# Redesigning an antibody Fv against a CHCC-type zinc finger protein

The binder covered a surface made of a cysteine-bearing loop, a neighbouring glycine-rich loop, several acidic side chains and part of the N-terminal tail. This surface belonged to a zinc finger CHCC-type domain-containing protein from Pseudomonadota. All structures and binding outcomes below were computed, and none rests on an affinity measurement.

Target sequence: MTQTQDTDIQHEIIVIDGHKTSCDGGGGALGHPLVWYDMVEDDIVECKYCDRRFVLKGSEQDPTK

Starting Fv: VH: QVQLQQSGDDLVKPGASVKLSCKASGYTFTSYPIDWIKQRPGQGLEWIGRIKTRRGSTYYNEIFKGKATLTVDISSSTAYIQLSSLSSEDSAVYFCARLNEHDTGFLYWGQGTSVTVSS VL: DIQMTQSPASLSASVGETVTITCRTSGDIRNYLAWYQQKQGKSPQLLVYNADNLEDGVPSRFSGSGSVTQYTLKISSLQPEDFGNYYCQHDYSLYGTFGGGTKVEIK

Here is the predicted structure of the unmutated complex.
């Protein structure tokens, strides 16, 4: 898939217990505009601005299950 | 004021490489990715790839893998695209662009850099 | 890969007419779609973001609509300055793709 990441950067995984999440990159110099992502039909969403990945709780990608 | 200032036009020989720059100002460089877009004469817009500027993670259109390499220099707020093994197919205007603050949409564009590959 | 088809490739219309440009996708892009205008020799300019939000400063005769796999840009009461090329674009799943473009000519 051309949608896969082309670098070896380690992503920050954030587990979500819901179908919506937001990201602002942690604020400050590393922050970015607040954006919202809909996860109704997606187990994983990667932020367009930073390297955060949001993973649905209980999905195959959930590292805490 | 957000500005993306691109390097000057280039005339290059087939088989060579070229590195184009996009200097950003008026915002926090590490808060936004930079995207690159190709446009051949009389043709449409073609997305090359995106670089997330904080840590340099890259995402490429499959057809540009091996052709284009995206990098950034945070200290100078500058994004780069290097084009390798140039051929006539690479003659085009290359734009850098930045996302708006809302999601999908490139609100800010550089002026474009024309690359001409001559035999 | 999500494919994107923009139609028509070109159109001619008189000042005052309403024109519609359509962008279709092979899969759901969740309204992650933008429309651009490009005048010859210039950089593209953002018209619509997130499918139906008009960018500040863009005349209200432009509007975007659609969802899922079909999106439309409408230009009501076409003006002479609307001559140029129009592109749709999505970046669903971090993969950017532009439509093939629509050339709008004023009769």

Residues are numbered sequentially along each chain, without an antibody numbering scheme. H: and L: mark the binder's heavy and light chains, and unprefixed residues belong to the target. Each trial was made on the baseline, the best design up to that point.

Trial 1. In the H:Ser31→Asp + L:Asp91→Ser + L:Tyr92→Trp + L:Tyr95→Phe variant, predicted recognition of the target was poorer. H:Ser31 in CDR-H1 had hydrogen-bonded to the Gly31 backbone. In CDR-L3, L:Asp91 had formed a salt bridge with Lys48, L:Tyr92 had hydrogen-bonded to Asp42, and L:Tyr95 had rested against Gln3. The variant could not be placed reliably, perhaps because several polar anchors changed together.

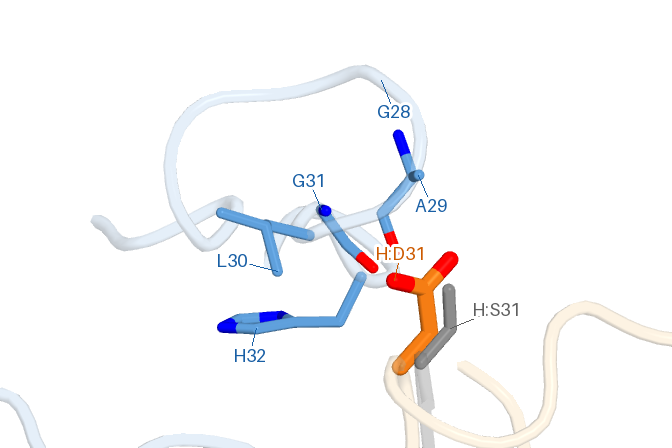
H:Ser31→Asp is overlaid on the baseline pose near Gly31 and His32, with the old side chain gray, the new one orange and target residues blue. Dashes in these pictures mark polar contacts in a single prediction; the text counts only contacts that most of the models share.

Trial 2. Here H:Arg50→Lys + H:Arg54→Lys + L:Tyr32→His + L:Tyr92→Thr lowered predicted binding. H:Arg54 in CDR-H2 had hydrogen-bonded to the Leu30 backbone, whereas H:Arg50 and L:Tyr32 had only grazed the target. No dependable pose emerged. Threonine was probably too short to reach Asp42 as L:Tyr92 had, although no swap was tested alone.

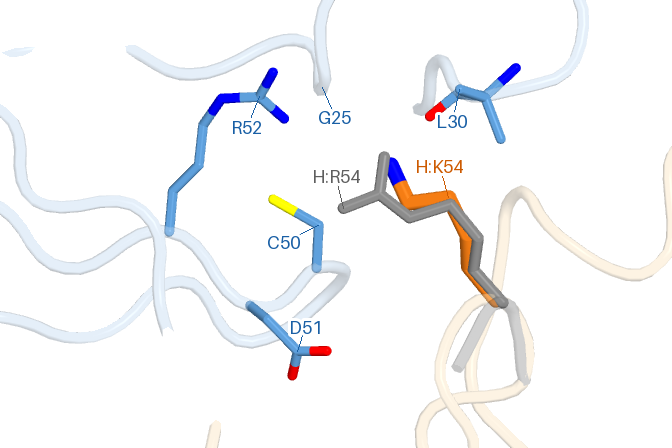
H:Arg54→Lys is overlaid on the baseline pose near Leu30 and Asp51.

Trial 3. Between the baseline and the H:Asn100→Trp + H:Asp103→Tyr variant, neither was clearly the better predicted binder. In CDR-H3, H:Trp100 kept the hydrogen bond to Tyr49, which used the binder's backbone and so needed no particular side chain. H:Tyr103 gave up a salt bridge with Lys48 but bonded to it through the backbone, as L:Asp91 now did too. H:Thr104 lost its bond to Lys48. Gains and losses apparently cancelled, and the baseline was kept.

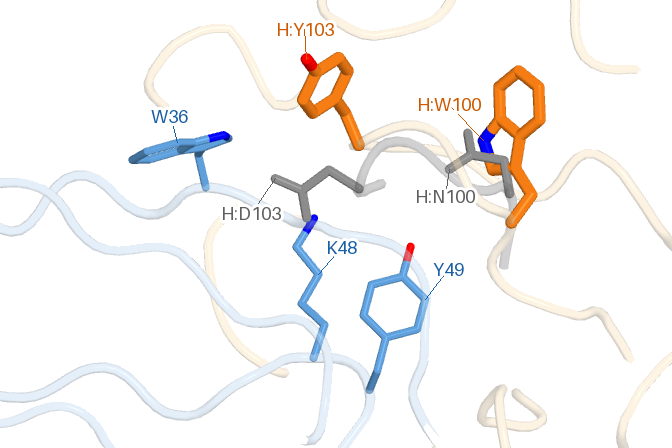
H:Asp103→Tyr and H:Asn100→Trp are shown with Trp36, Lys48 and Tyr49.

Trial 4. Predicted binding with H:Ser57→Gly + H:Asp103→Phe worsened. The swaps removed the CDR-H2 hydroxyl that bonded to Asp51 and the carboxylate that paired with Lys48. The variant's placement was uncertain, so its contacts could not explain the decline.

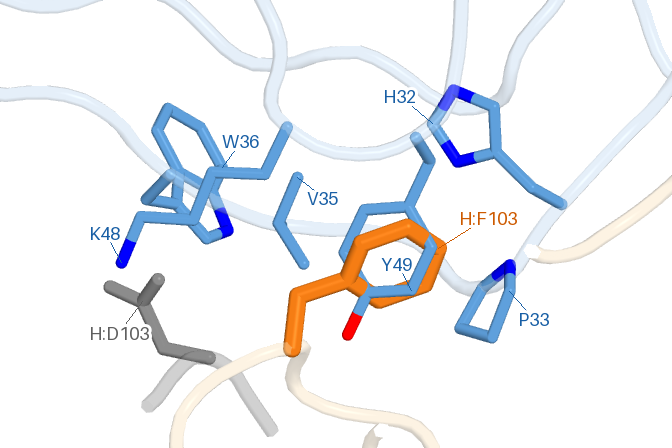
H:Asp103→Phe is overlaid on the baseline pose near Val35, Lys48 and Tyr49.

Trial 5. The H:Ser31→Asp + L:Arg30→Lys variant showed poorer predicted recognition. L:Arg30 in CDR-L1 had formed salt bridges with Glu41 and Asp42, and lysine preserved its charge, yet no reliable pose was found. Aspartate at H:31 had now featured in two setbacks, suggesting that a charge fitted badly beside the Gly31 backbone and His32.

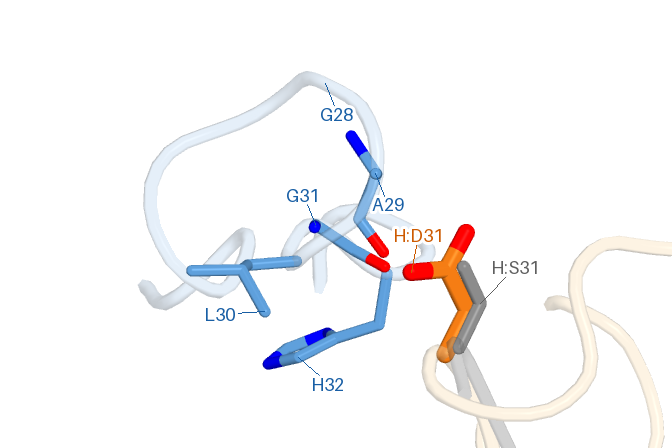
H:Ser31→Asp is overlaid on the baseline pose beside Leu30, Gly31 and His32.

Trial 6. Here H:Arg54→Phe + H:Asp103→Leu raised predicted binding. H:Phe54 lost the arginine's hold on Leu30 and found no lasting partner. H:Leu103 traded the salt bridge for packing against Val35, Tyr37 and Lys48, and its backbone bonded to Tyr49. New backbone hydrogen bonds also joined H:His102 to Tyr49 and L:Asp91 to Lys48, while H:Tyr59 released Gln5. Leucine plausibly suited this largely nonpolar patch, with L:Asp91 still balancing the lysine's charge. Both swaps entered the baseline.

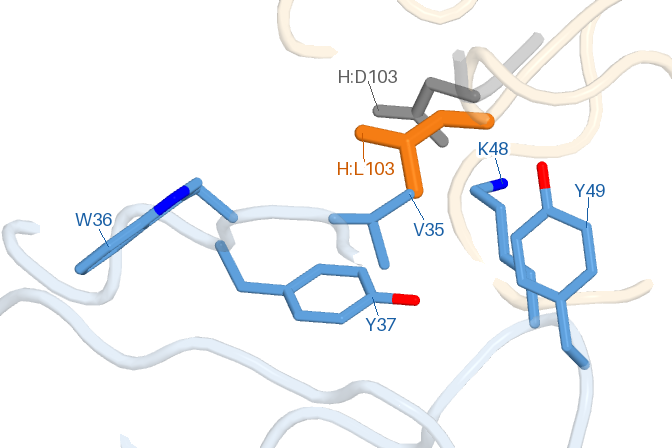
H:Asp103→Leu is shown with Val35, Tyr37, Lys48 and Tyr49.

Trial 7. Of the baseline and the H:Ser31→Phe + H:Arg55→Ser + L:Tyr32→Phe + L:Asp91→Phe variant, the better predicted binder was the baseline, by a wide margin. H:Arg55 had contacted Ile9 and the Gln10 backbone, and L:Tyr32 now lay against Lys48. The variant had no trustworthy pose. Removing L:Asp91, the remaining acidic partner of Lys48, may have been costly, as may a bulky ring beside Gly31.

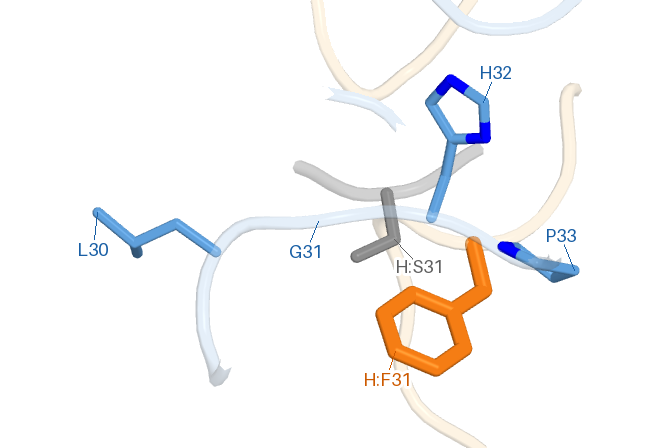
H:Ser31→Phe is shown with Gly31, His32 and Pro33.

Trial 8. Predicted binding with L:Tyr32→Phe + L:Tyr95→Thr worsened sharply, and the pose became uncertain. Phenylalanine retained the ring that lay against Lys48, and L:Tyr95 had only brushed Thr4 and Asp6. These modest contacts did not account for so large a loss.

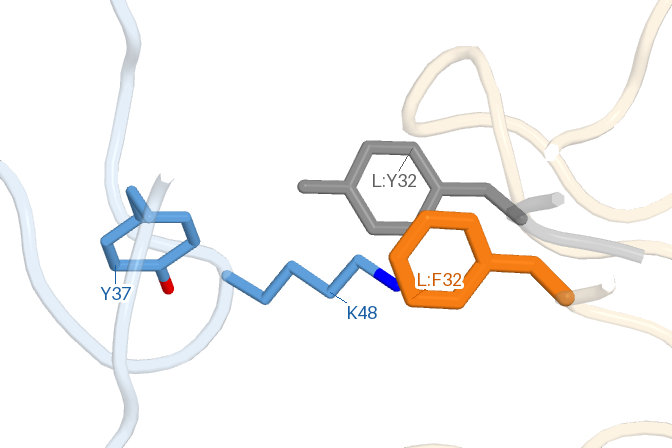
L:Tyr32→Phe is shown with Tyr37 and Lys48.

Trial 9. In the H:Thr30→Val + H:Lys52→Tyr variant, predicted recognition was far poorer. H:Thr30 had scarcely reached Leu30, but H:Lys52 in CDR-H2 had formed a salt bridge with Glu46 and hydrogen bonds to the backbones of Cys47 and Cys50. Tyrosine could not reproduce that charged network, a likely reason that no convincing pose remained.

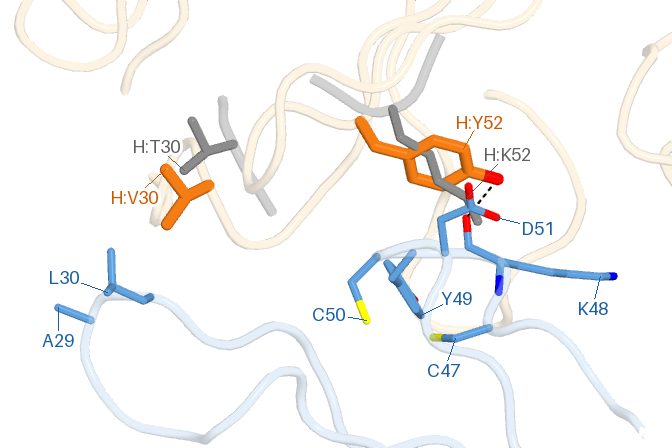
H:Lys52→Tyr and H:Thr30→Val are shown with Leu30, Cys47 and Cys50.

Trial 10. Here H:Leu99→Arg + H:Leu103→Trp + L:Tyr92→Asp greatly lowered predicted binding. H:Leu99 had packed against Tyr49, and L:Tyr92 had touched Met1 and bonded to Asp42. With no reliable pose, the causes could only be inferred: a charge forced against Tyr49, an oversized ring near Val35, or repulsion from Asp42.

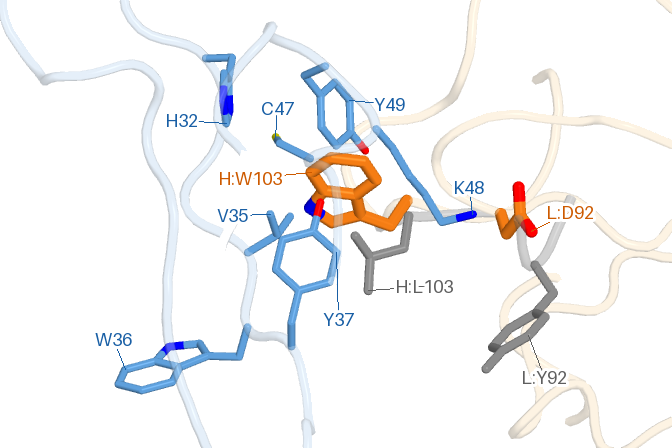
H:Leu103→Trp and L:Tyr92→Asp are overlaid on the baseline pose near Val35, Tyr37 and Lys48.

Trial 11. Set against the H:Lys52→Tyr + H:Arg55→Asn + L:Tyr95→Lys variant, the baseline was much the better predicted binder. The variant could not be positioned with confidence. Losing the lysine's network with Glu46, Cys47 and Cys50 was again a plausible cause, though the other swaps also altered side chains facing the target's N-terminal segment.

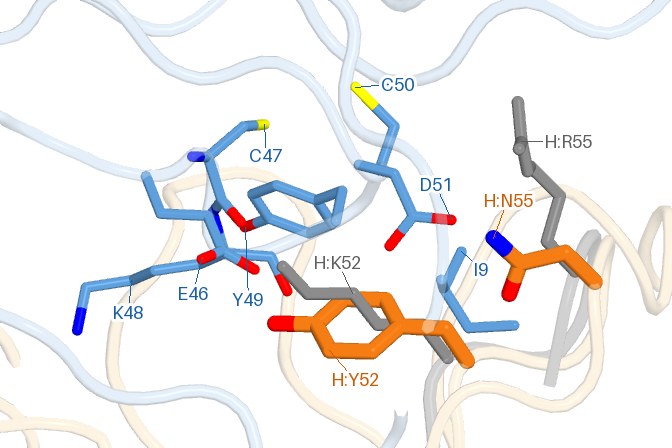
H:Lys52→Tyr and H:Arg55→Asn are overlaid on the baseline pose near Ile9, Glu46 and Cys50.

Trial 12. Predicted binding with H:Thr58→Asn + H:Glu101→Asp + L:Ser93→Gly improved. H:Asp101 packed against Pro33 as glutamate had. H:Asn58 gave up the threonine's backbone bonds to Asp6 and Thr7, and other contacts with Asp6 and Ile9 lapsed. L:Ser93 had merely skimmed Gln3, whereas the L:Gly93 backbone hydrogen-bonded to Lys48. Glycine's flexibility may have allowed this bond, which perhaps outweighed the looser hold on the tail. All three swaps were carried forward.

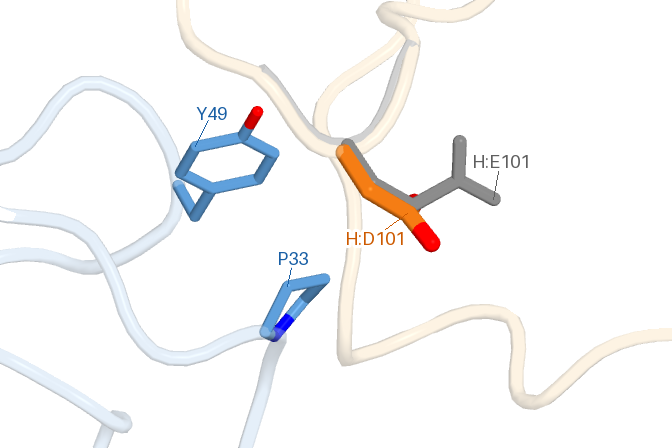
H:Glu101→Asp is shown with Pro33 and Tyr49.

Trial 13. In the H:Ser57→Asp + H:Leu103→Phe variant, predicted recognition was poorer. H:Phe103 kept the same partners as leucine. H:Asp57 exchanged the serine's contacts with Ile9 and Asp51 for a hydrogen bond to His11, but brought a negative charge close to Glu46. Repulsion was the more visible explanation, although a poorer fit of the ring remained possible.

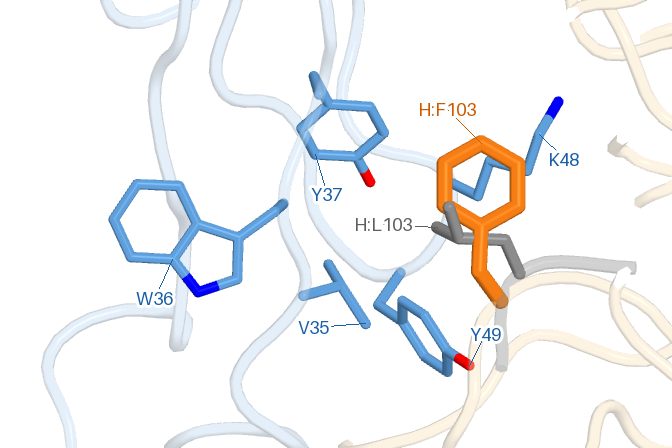
H:Leu103→Phe is shown with Val35, Tyr37, Lys48 and Tyr49.

Trial 14. Here H:Arg50→Ser + H:Tyr59→Phe + L:Tyr92→Trp lowered predicted binding. H:Ser50 removed a positive charge from beside Lys48, which should have helped. However, H:Phe59 lost the tyrosine's hydrogen bond to Glu46, L:Trp92 touched Asp42 without bonding to it, and H:His102 released Tyr49. New contacts from H:Leu99 to Lys48 and L:Tyr32 to Trp36 apparently could not compensate. Both tyrosine hydroxyls seemed useful against the target's carboxylates.

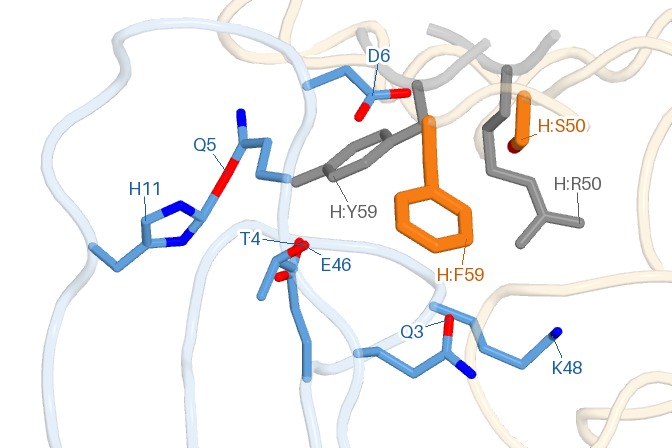
H:Tyr59→Phe and H:Arg50→Ser are shown with Gln3, Gln5, Glu46 and Lys48.

Trial 15. Of the baseline and the H:Ser57→Asp + H:Asp101→Val + L:Tyr32→Val variant, the better predicted binder was by far the baseline. H:Asp101 had rested on Pro33, and L:Tyr32 had lightly touched Tyr37. No dependable pose survived. An acid at H:57, near Asp51 and Glu46, was again suspect, but every variant that replaced L:Tyr32 had also fared badly.

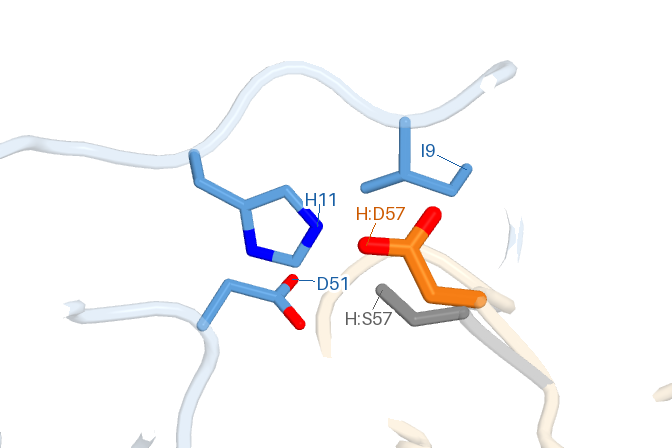
H:Ser57→Asp is overlaid on the baseline pose near Ile9, His11 and Asp51.

Trial 16. Predicted binding with H:Lys52→Arg + H:Leu103→Ile + L:Arg30→Trp worsened greatly, leaving the pose unresolved. Tryptophan could not maintain the salt bridges that L:Arg30 now made with Asp38 and Asp42. The other swaps kept charge or hydrophobicity but changed shape. Arginine's broad tip may have fitted poorly at Cys47 and Cys50, and isoleucine's earlier branch poorly at Val35 and Tyr37.

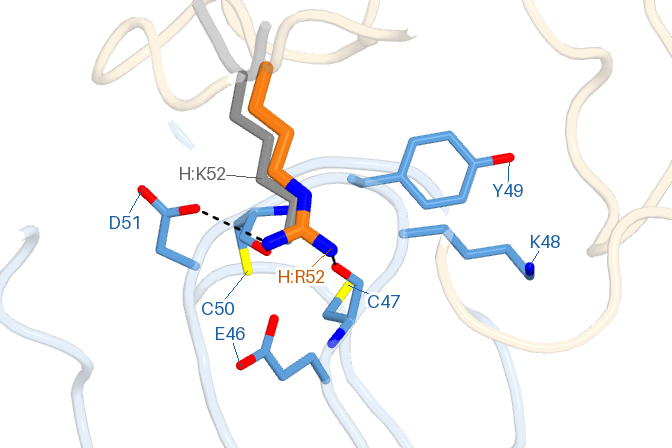
H:Lys52→Arg is shown with Glu46, Cys47 and Cys50.

Trial 17. In the H:Thr28→Asn + H:Ser57→Gly + L:Arg30→Gln + L:Gly96→Ser variant, predicted recognition was better. H:Asn28 in CDR-H1 hydrogen-bonded to the backbone of Ala29, which threonine had only grazed. L:Gln30 replaced the salt bridges with a hydrogen bond to Asp42, H:Gly57 lost the bond to Asp51, and L:96 remained out of steady contact. The pose shifted, bringing H:Arg55 against Asp51, H:Asn58 against Gln5 and framework H:Ile74 against Met1. No single swap could be credited, but neither arginine at L:30 nor serine at H:57 was evidently essential. All four swaps were kept.

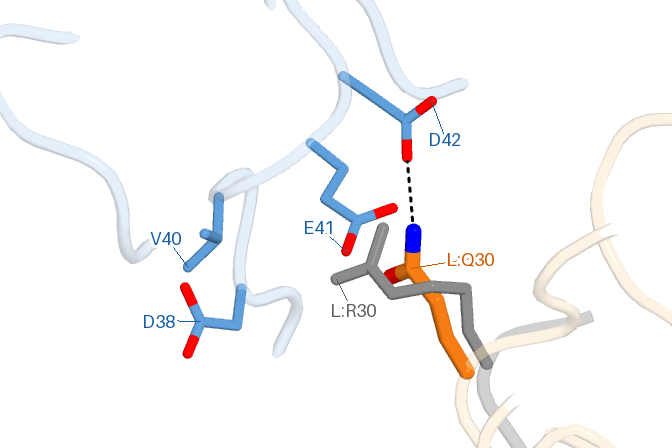
L:Arg30→Gln is shown with Asp38, Glu41 and Asp42.

The best design combined the swaps of trials 6, 12 and 17. It was predicted to bind far better than the starting Fv, with moderate confidence in the modelled interface.

Final Fv: VH: QVQLQQSGDDLVKPGASVKLSCKASGYNFTSYPIDWIKQRPGQGLEWIGRIKTFRGGNYYNEIFKGKATLTVDISSSTAYIQLSSLSSEDSAVYFCARLNDHLTGFLYWGQGTSVTVSS VL: DIQMTQSPASLSASVGETVTITCRTSGDIQNYLAWYQQKQGKSPQLLVYNADNLEDGVPSRFSGSGSVTQYTLKISSLQPEDFGNYYCQHDYGLYSTFGGGTKVEIK

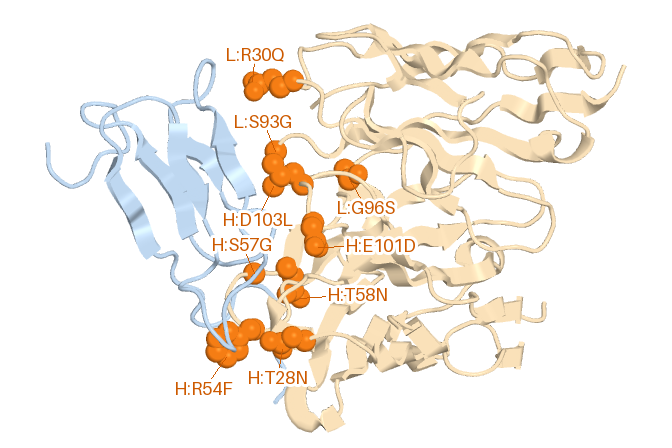
The final complex is shown with the target pale blue, the binder pale orange and the side chains that differ from the start as orange spheres.

Although swaps were always tested in groups, the predictions favored a binder centred on Lys48 and Tyr49. Lys48 was best met by an acid at L:91, backbone hydrogen bonds from L:91 and L:Gly93, and tyrosine at L:32. Tyr49 suited packing from H:Tyr32, H:Pro33 and H:Leu99, together with CDR-H3 backbone bonds. Leucine at H:103 fitted the patch formed by Val35, Tyr37 and Lys48, and lysine at H:52 tied Glu46 to the cysteine loop's backbone.

Around this core, the predictions favored neutral hydrogen-bonding side chains: H:Asn28 and H:Ser31 for the Ala29 and Gly31 backbones, H:Tyr59 for Glu46, and L:Gln30 and L:Tyr92 for Asp42. H:Arg55 complemented Glu12 and Asp51, while contacts with the tail proved exchangeable. The changes to avoid were acids at H:31, H:57 or L:92, bulk at H:31, tryptophan at H:103, and replacement of H:Lys52, L:Asp91 or the tyrosines at H:59, L:32, L:92 and L:95.